The site considered here, on a hemerythrin-like domain-containing protein from Chromatiaceae, posed a problem of mixed chemistry. Its largely helical surface placed nonpolar side chains among acidic and basic ones, so a partner had to cover the former without stranding the latter. Everything said here about structures and binding outcomes was computed rather than measured.

Target sequence: MNTFVTWTDALSVGIDAIDAQHRVLVDLVNEMHDAMVRNYGNQVVDDILTRLAEYARIHFALEEGLMRMQGYPRLEEHKQEHLDLISRLNDLRARFDSGNTKLSMELMDLLKFWLTTHIMESDQHYARFFVESGALSSQAQRSWIFRIWDHLND

Starting 64-residue minibinder: RRRRRFRRSFDSADYLRRARRRRRDSIARIEKIIEFILEFAPGDNPDAFELAQELRQLLLEMAR

The binder met the target mainly through its second and third helices and neighbouring loops. All substitutions were in the binder, and target residues are identified as such.

## Candidate 1

Our model estimated that R23->H, I37->V and L58->G greatly diminished binding relative to the starting design. R23 had formed a salt bridge with target E54, I37 had rested on target W144 and I148, and L58 on target R57 and I58. No reliable pose emerged, but lost charge, reduced bulk and a helix-weakening glycine were all plausible causes.

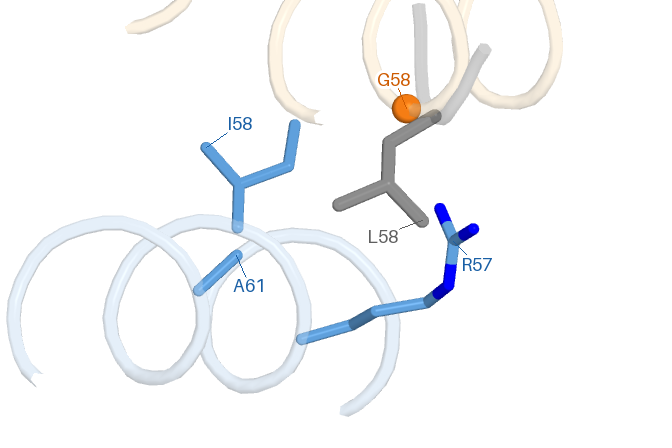
L58->G near target R57, I58 and A61, with the old side chain gray, the new one orange and target residues blue. Dashes in these pictures mark polar contacts in a single prediction; some don't hold up in repeat predictions, and the text doesn't count them.

## Candidate 2

F10->V, Y15->R and A48->Y, when placed in the starting design, shifted predicted binding very unfavorably. F10 had covered target Y40 and V44, Y15 had hydrogen-bonded to target E31 and R51, and A48 had lain against target W144. The complex could not be modelled confidently; arginine may have repelled target R51, or tyrosine crowded the tryptophan.

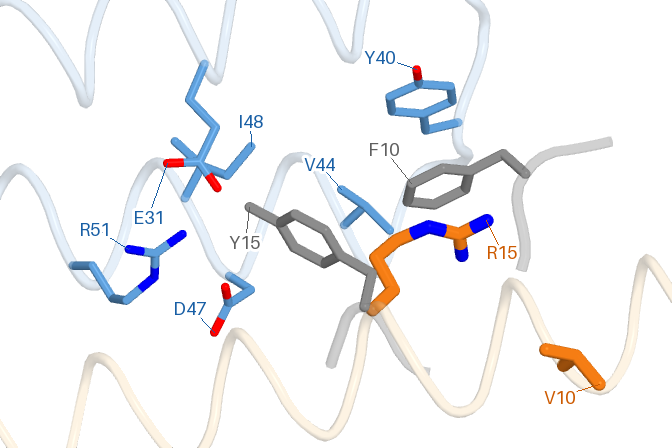
Y15->R and F10->V, overlaid on the earlier pose, near target E31, Y40, V44 and R51.

## Candidate 3

Relative to the starting design, F6->L, I30->L and L58->I seemed to favor complex formation in the model, and all were carried forward. Position 6 made no lasting contact, while 30 and 58 still met target I58. Binder Y15 and R22 gained polar contacts with target D47, suggesting a subtle reseating that no single substitution explained.

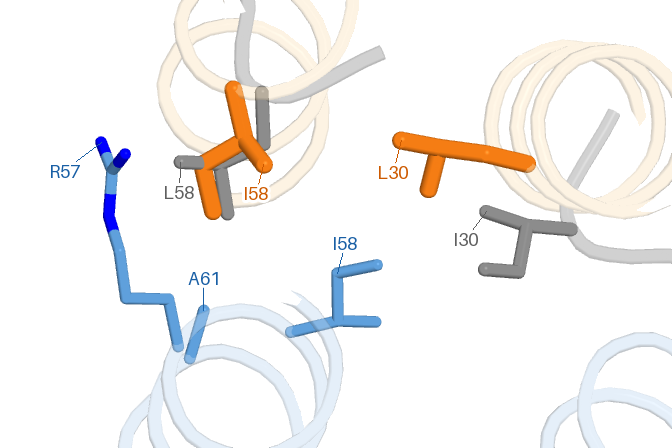
L58->I and I30->L near target R57, I58 and A61.

## Candidate 4

According to the prediction, the R22->N, F36->M and L55->M variant bound far worse than the best design so far. Asparagine gave up the salt bridge to target D47, which also lost its hydrogen bond to binder Y15. M36 kept target I148 and H151 but not R147, and M55 only grazed target I58, where leucine had packed.

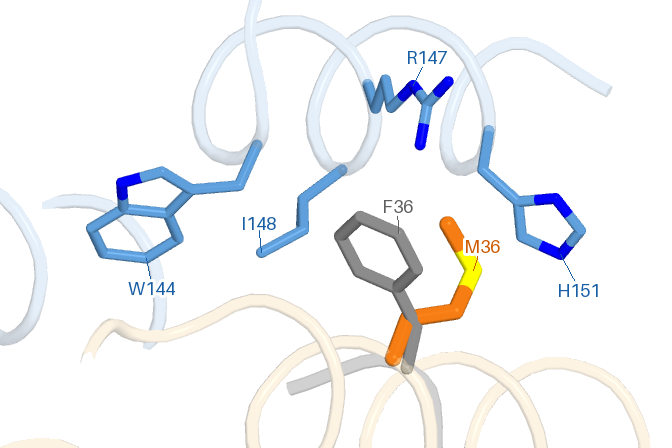
F36->M near target W144, R147, I148 and H151.

## Candidate 5

L30->S, E54->L and E61->Q were predicted to be strongly affinity-reducing. Binder L54 removed a like-charge pairing with target E64 and reached target A61. However, S30 nearly lost target I58, and Q61 reduced the salt bridge with target R57 to a hydrogen bond. Those losses probably outweighed any electrostatic relief.

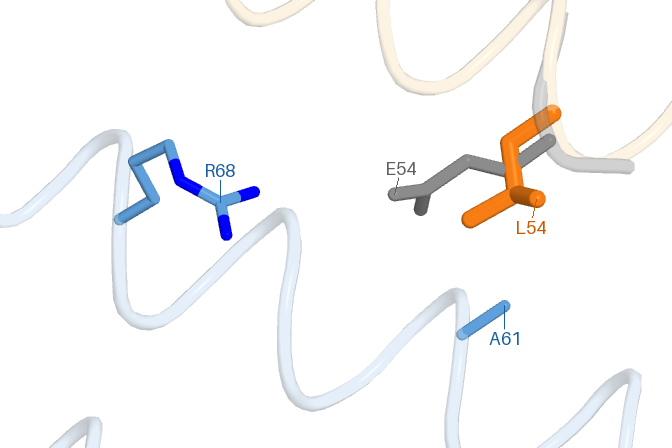
Binder E54->L near target A61 and R68.

## Candidate 6

The computed outcome for I33->V and L51->I, against the best design so far, was about even, and neither was kept. Valine preserved the contacts with target H151 and L152, while position 51 moved from target A61 and L62 to G65. Both positions apparently tolerated modest aliphatic changes.

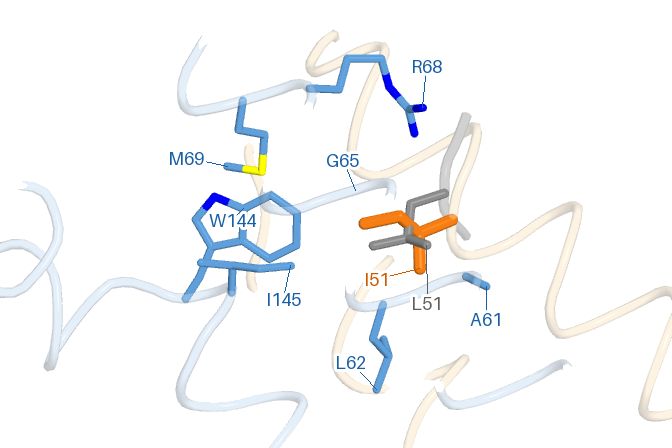
L51->I near target A61, L62 and G65.

## Candidate 7

Our model estimated that L16->Q, L30->K and F36->L sharply diminished binding. Q16 only brushed target Q43, and L36 lost the phenylalanine's hold on target R147, I148 and H151. K30 still lay against target I58 and also reached L152, but brought a charge to a nonpolar patch, probably at a cost.

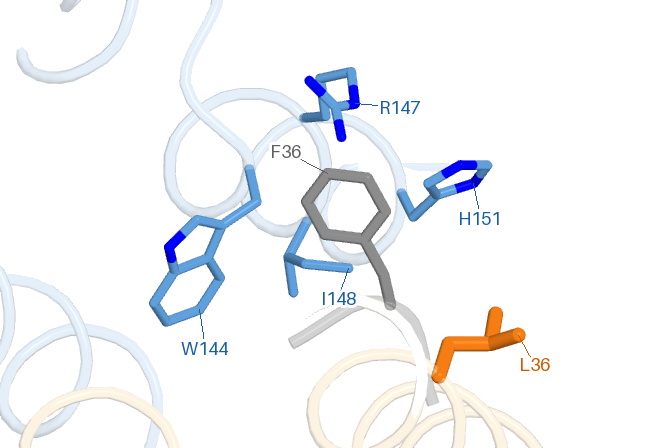
F36->L near target R147, I148 and H151.

## Candidate 8

Y15->H, D47->V and I58->W, placed in the best design so far, shifted predicted binding very unfavorably. Histidine lay on target Q43, without the tyrosine's hydrogen bonds to target E31, D47 and R51. Binder V47 added target G65, and W58 added target E54, but this extra coverage apparently did not compensate.

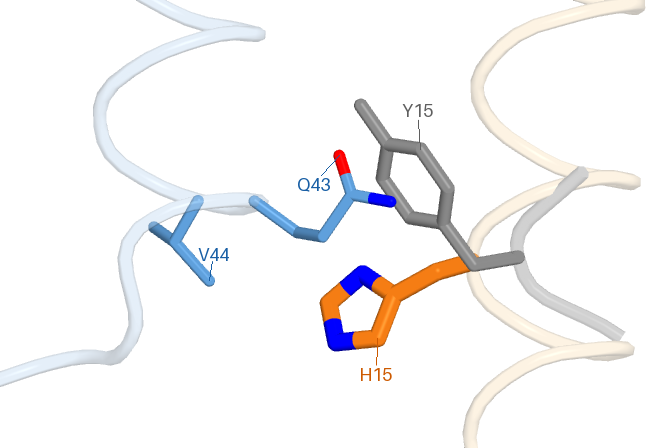
Y15->H near target Q43 and V44, with the old binder overlaid on the new pose.

## Candidate 9

Relative to the best design so far, F10->I, F36->L and L51->V seemed to strongly disfavor the modelled complex. I10 left target Y40 and V44, L36 lost target R147, and V51 exchanged target A61 and L62 for G65. Candidate 6 had tolerated a similar exchange, casting more suspicion on the lost aromatic rings.

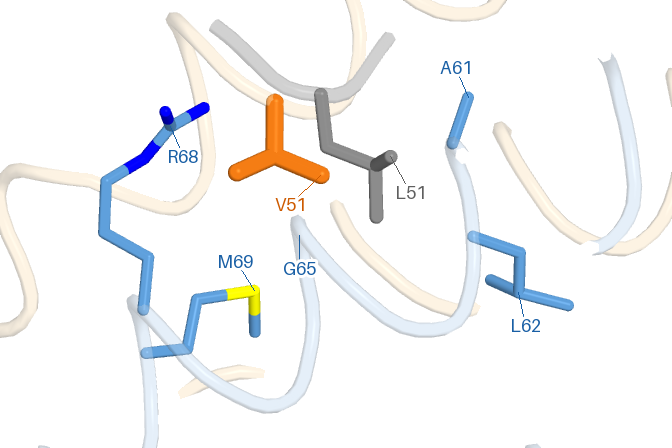
L51->V near target A61, L62 and G65.

## Candidate 10

According to the prediction, the I33->W, L55->I and I58->D variant bound far worse than the best design so far. No dependable pose was obtained. Tryptophan may have been too large beside target H151 and L152, and aspartate was probably ill-suited to target I58, which binder L55 and I58 had both covered.

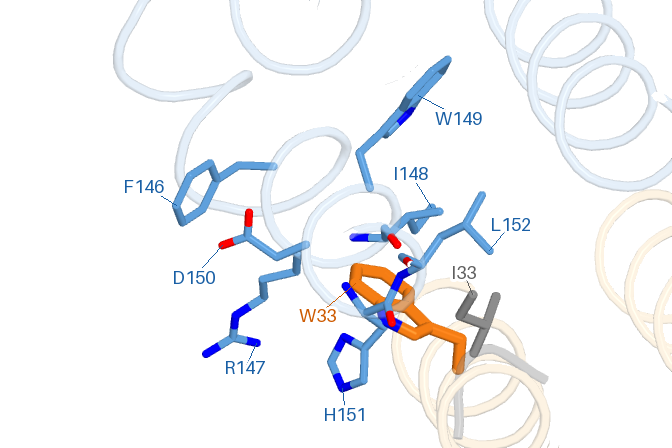
I33->W, overlaid on the earlier pose, near target I148, H151 and L152.

## Candidate 11

L16->Q and L55->A were predicted to be strongly affinity-reducing. The leucines had rested on target Q43 and I58, respectively, and the variant had no trustworthy pose. Losing their nonpolar surface could have weakened either the interface or the binder's own fold.

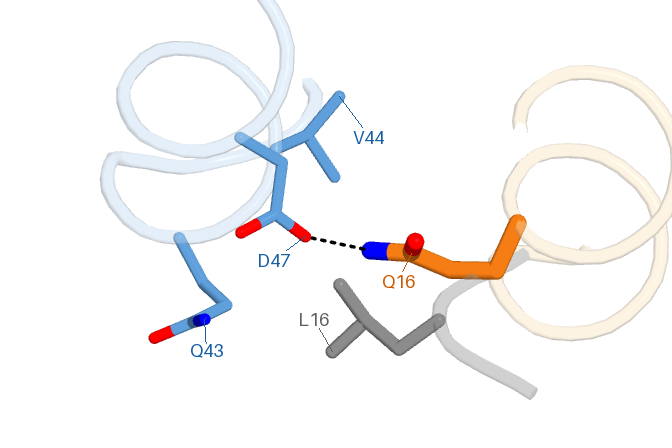
L16->Q near target Q43, V44 and D47.

## Candidate 12

The computed outcome for L16->E, E50->R and L55->Q, against the best design so far, was a large loss. Placement was again uncertain. Polar groups replaced the same two leucines, and arginine at 50 may have been repelled by target R68, which the glutamate had skimmed.

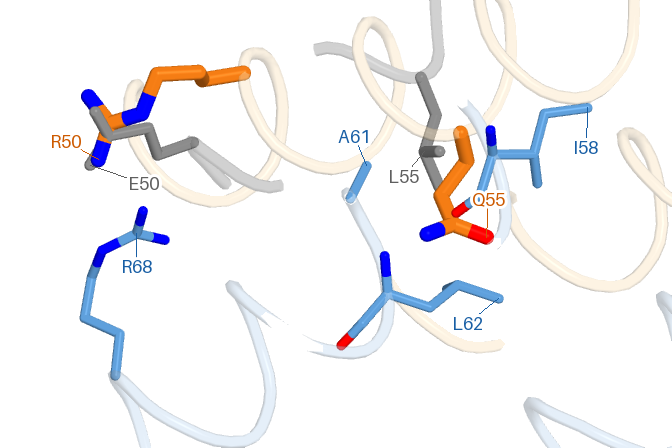
L55->Q and E50->R, overlaid on the earlier pose, near target I58, L62 and R68.

## Candidate 13

Our model estimated that R23->H and R29->L diminished binding. The shorter, mostly neutral histidine lost the salt bridge to target E54. L29 settled on target L152 but could not replace the arginine's hydrogen bond to the backbone of target D154. Either polar loss could have been responsible.

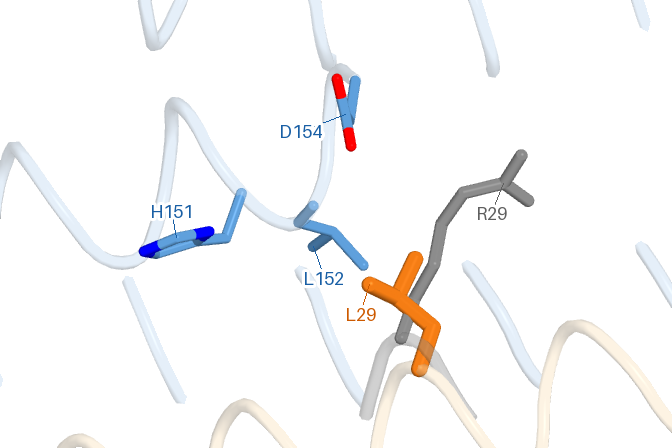
R29->L near target H151, L152 and D154.

## Candidate 14

S12->V, F36->M and E50->I, placed in the best design so far, shifted predicted binding favorably and were retained. V12 packed against target V44 and I50 against target R68, where their polar predecessors had made only glancing contact. M36 kept target I148 and H151, as in candidate 4, suggesting that its companion substitutions had driven that earlier loss.

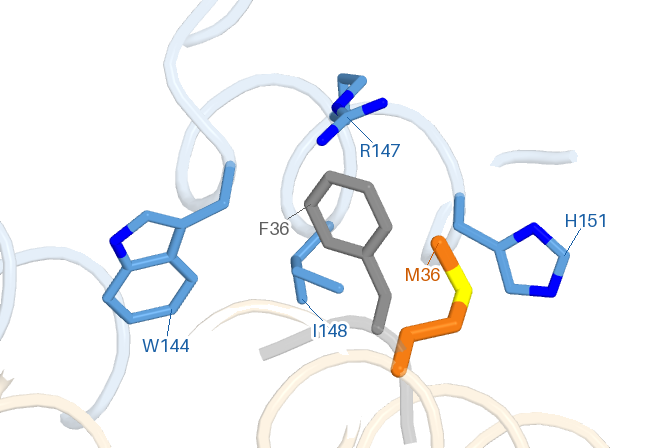
F36->M beside target W144, R147, I148 and H151.

## Candidate 15

Relative to the best design so far, Y15->F, I33->N and I37->K seemed to strongly disfavor the modelled complex. Without a hydroxyl, F15 lost the hydrogen bonds to target D47 and R51. N33 gained hydrogen bonds with target W144 and H151 but left L152, and K37 left target I148. Desolvating polar groups on this nonpolar face was probably costly.

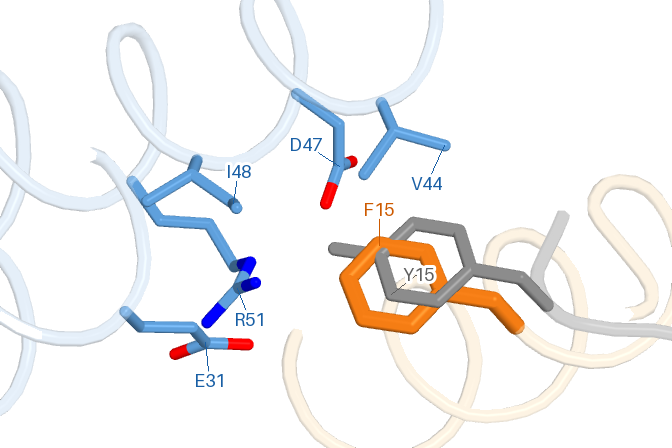
Y15->F near target V44, D47, I48 and R51.

## Candidate 16

According to the prediction, the Y15->V, R29->I and I50->W variant bound far worse than the best design so far. V15 retained only target V44 and I29 only target L152, while binder F10 and R22 lost their former anchors. W50 spread from target R68 onto E64 and G65, apparently without offsetting these losses.

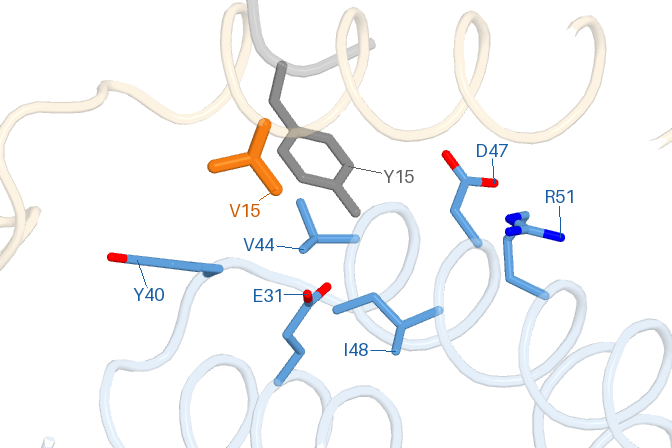
Y15->V near target V44, D47 and R51.

## Candidate 17

L16->V, L30->V and I33->V were predicted to be strongly affinity-reducing. V16 still met target Q43 and V30 target I58, while V33 lost only target H151. The contacts scarcely explained so large an effect, although valine's low helix propensity may have weakened the second helix.

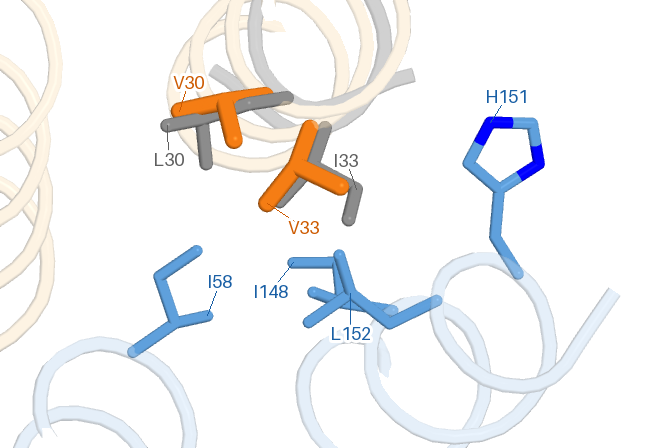
I33->V and L30->V near target I58, I148, H151 and L152.

## Candidate 18

The computed outcome for F10->A and R22->K, against the best design so far, was a loss. Alanine no longer reached target Y40 and V44. Lysine remained near the like-charged target R51 but lost the salt bridge to target D47, so positive charge alone did not appear sufficient.

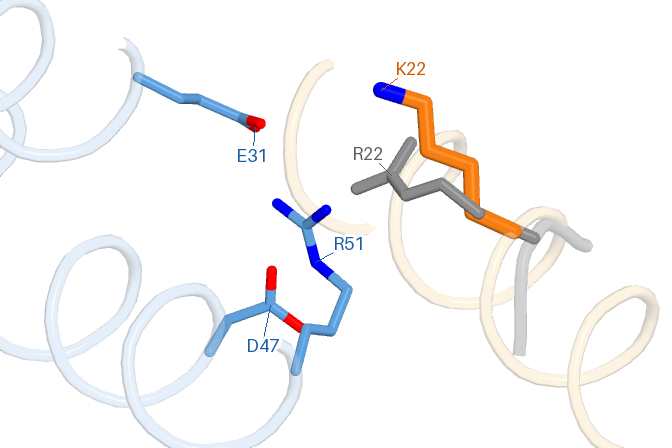
R22->K near target E31, D47 and R51.

## Candidate 19

Our model estimated that I33->A and N45->D boosted binding, and both were kept. A33 retained only target L152, while D45 hydrogen-bonded to target W144, which asparagine had only brushed. Binder R29 gained a backbone hydrogen bond with target H151, and L51 reached target I145. Small, helix-favoring alanine may have allowed closer seating, but neither substitution was tested alone.

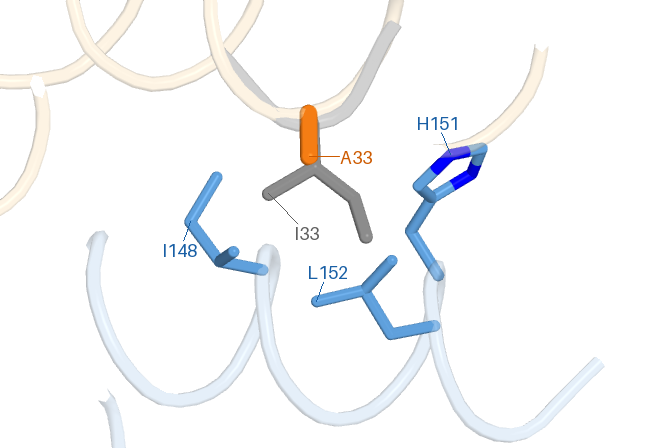
I33->A near target I148, H151 and L152.

## The resulting design

Candidate 19 was best overall, with a confidently modelled interface and far better predicted binding than the start. It combined the substitutions of candidates 3, 14 and 19.

Final sequence: RRRRRLRRSFDVADYLRRARRRRRDSIARLEKAIEMILEFAPGDDPDAFILAQELRQILLEMAR

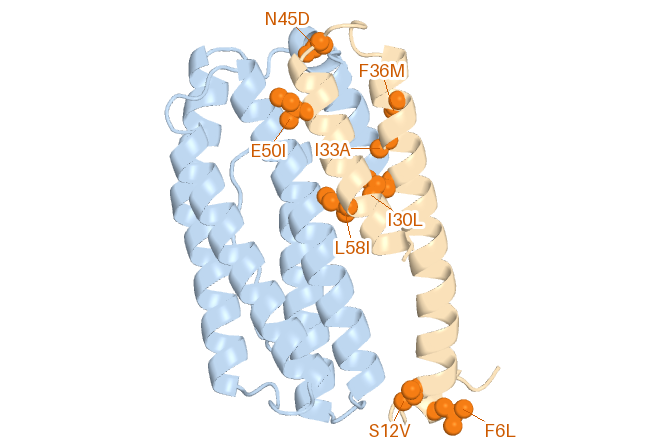
The final complex, with the target pale blue, the binder pale orange and side chains differing from the start as orange spheres.

Because substitutions always came in groups, preferences at individual positions remained inferences. The predictions favored a nonpolar centre: binder L30 and I58 against target I58, with L55 preserved nearby, and M36, I37, F40, A48 and L51 around target W144, I145, R147, I148 and H151. They accommodated alanine at 33 and favored designs with branched nonpolar residues at 12 and 50. Binder F10 covered target Y40 and V44, and L16 covered target Q43.

Around this centre, the predictions favored specific polar partners: binder Y15 for target D47 and R51, R22 for target D47, R23 for target E54, R29 for the target backbone at H151 and D154, E61 for target R57, and D45 for target W144. They disfavored designs that replaced Y15 or those arginines, shrank F10, introduced several helical valines at once, or put polar groups at binder positions 16, 30, 33, 37, 55 or 58.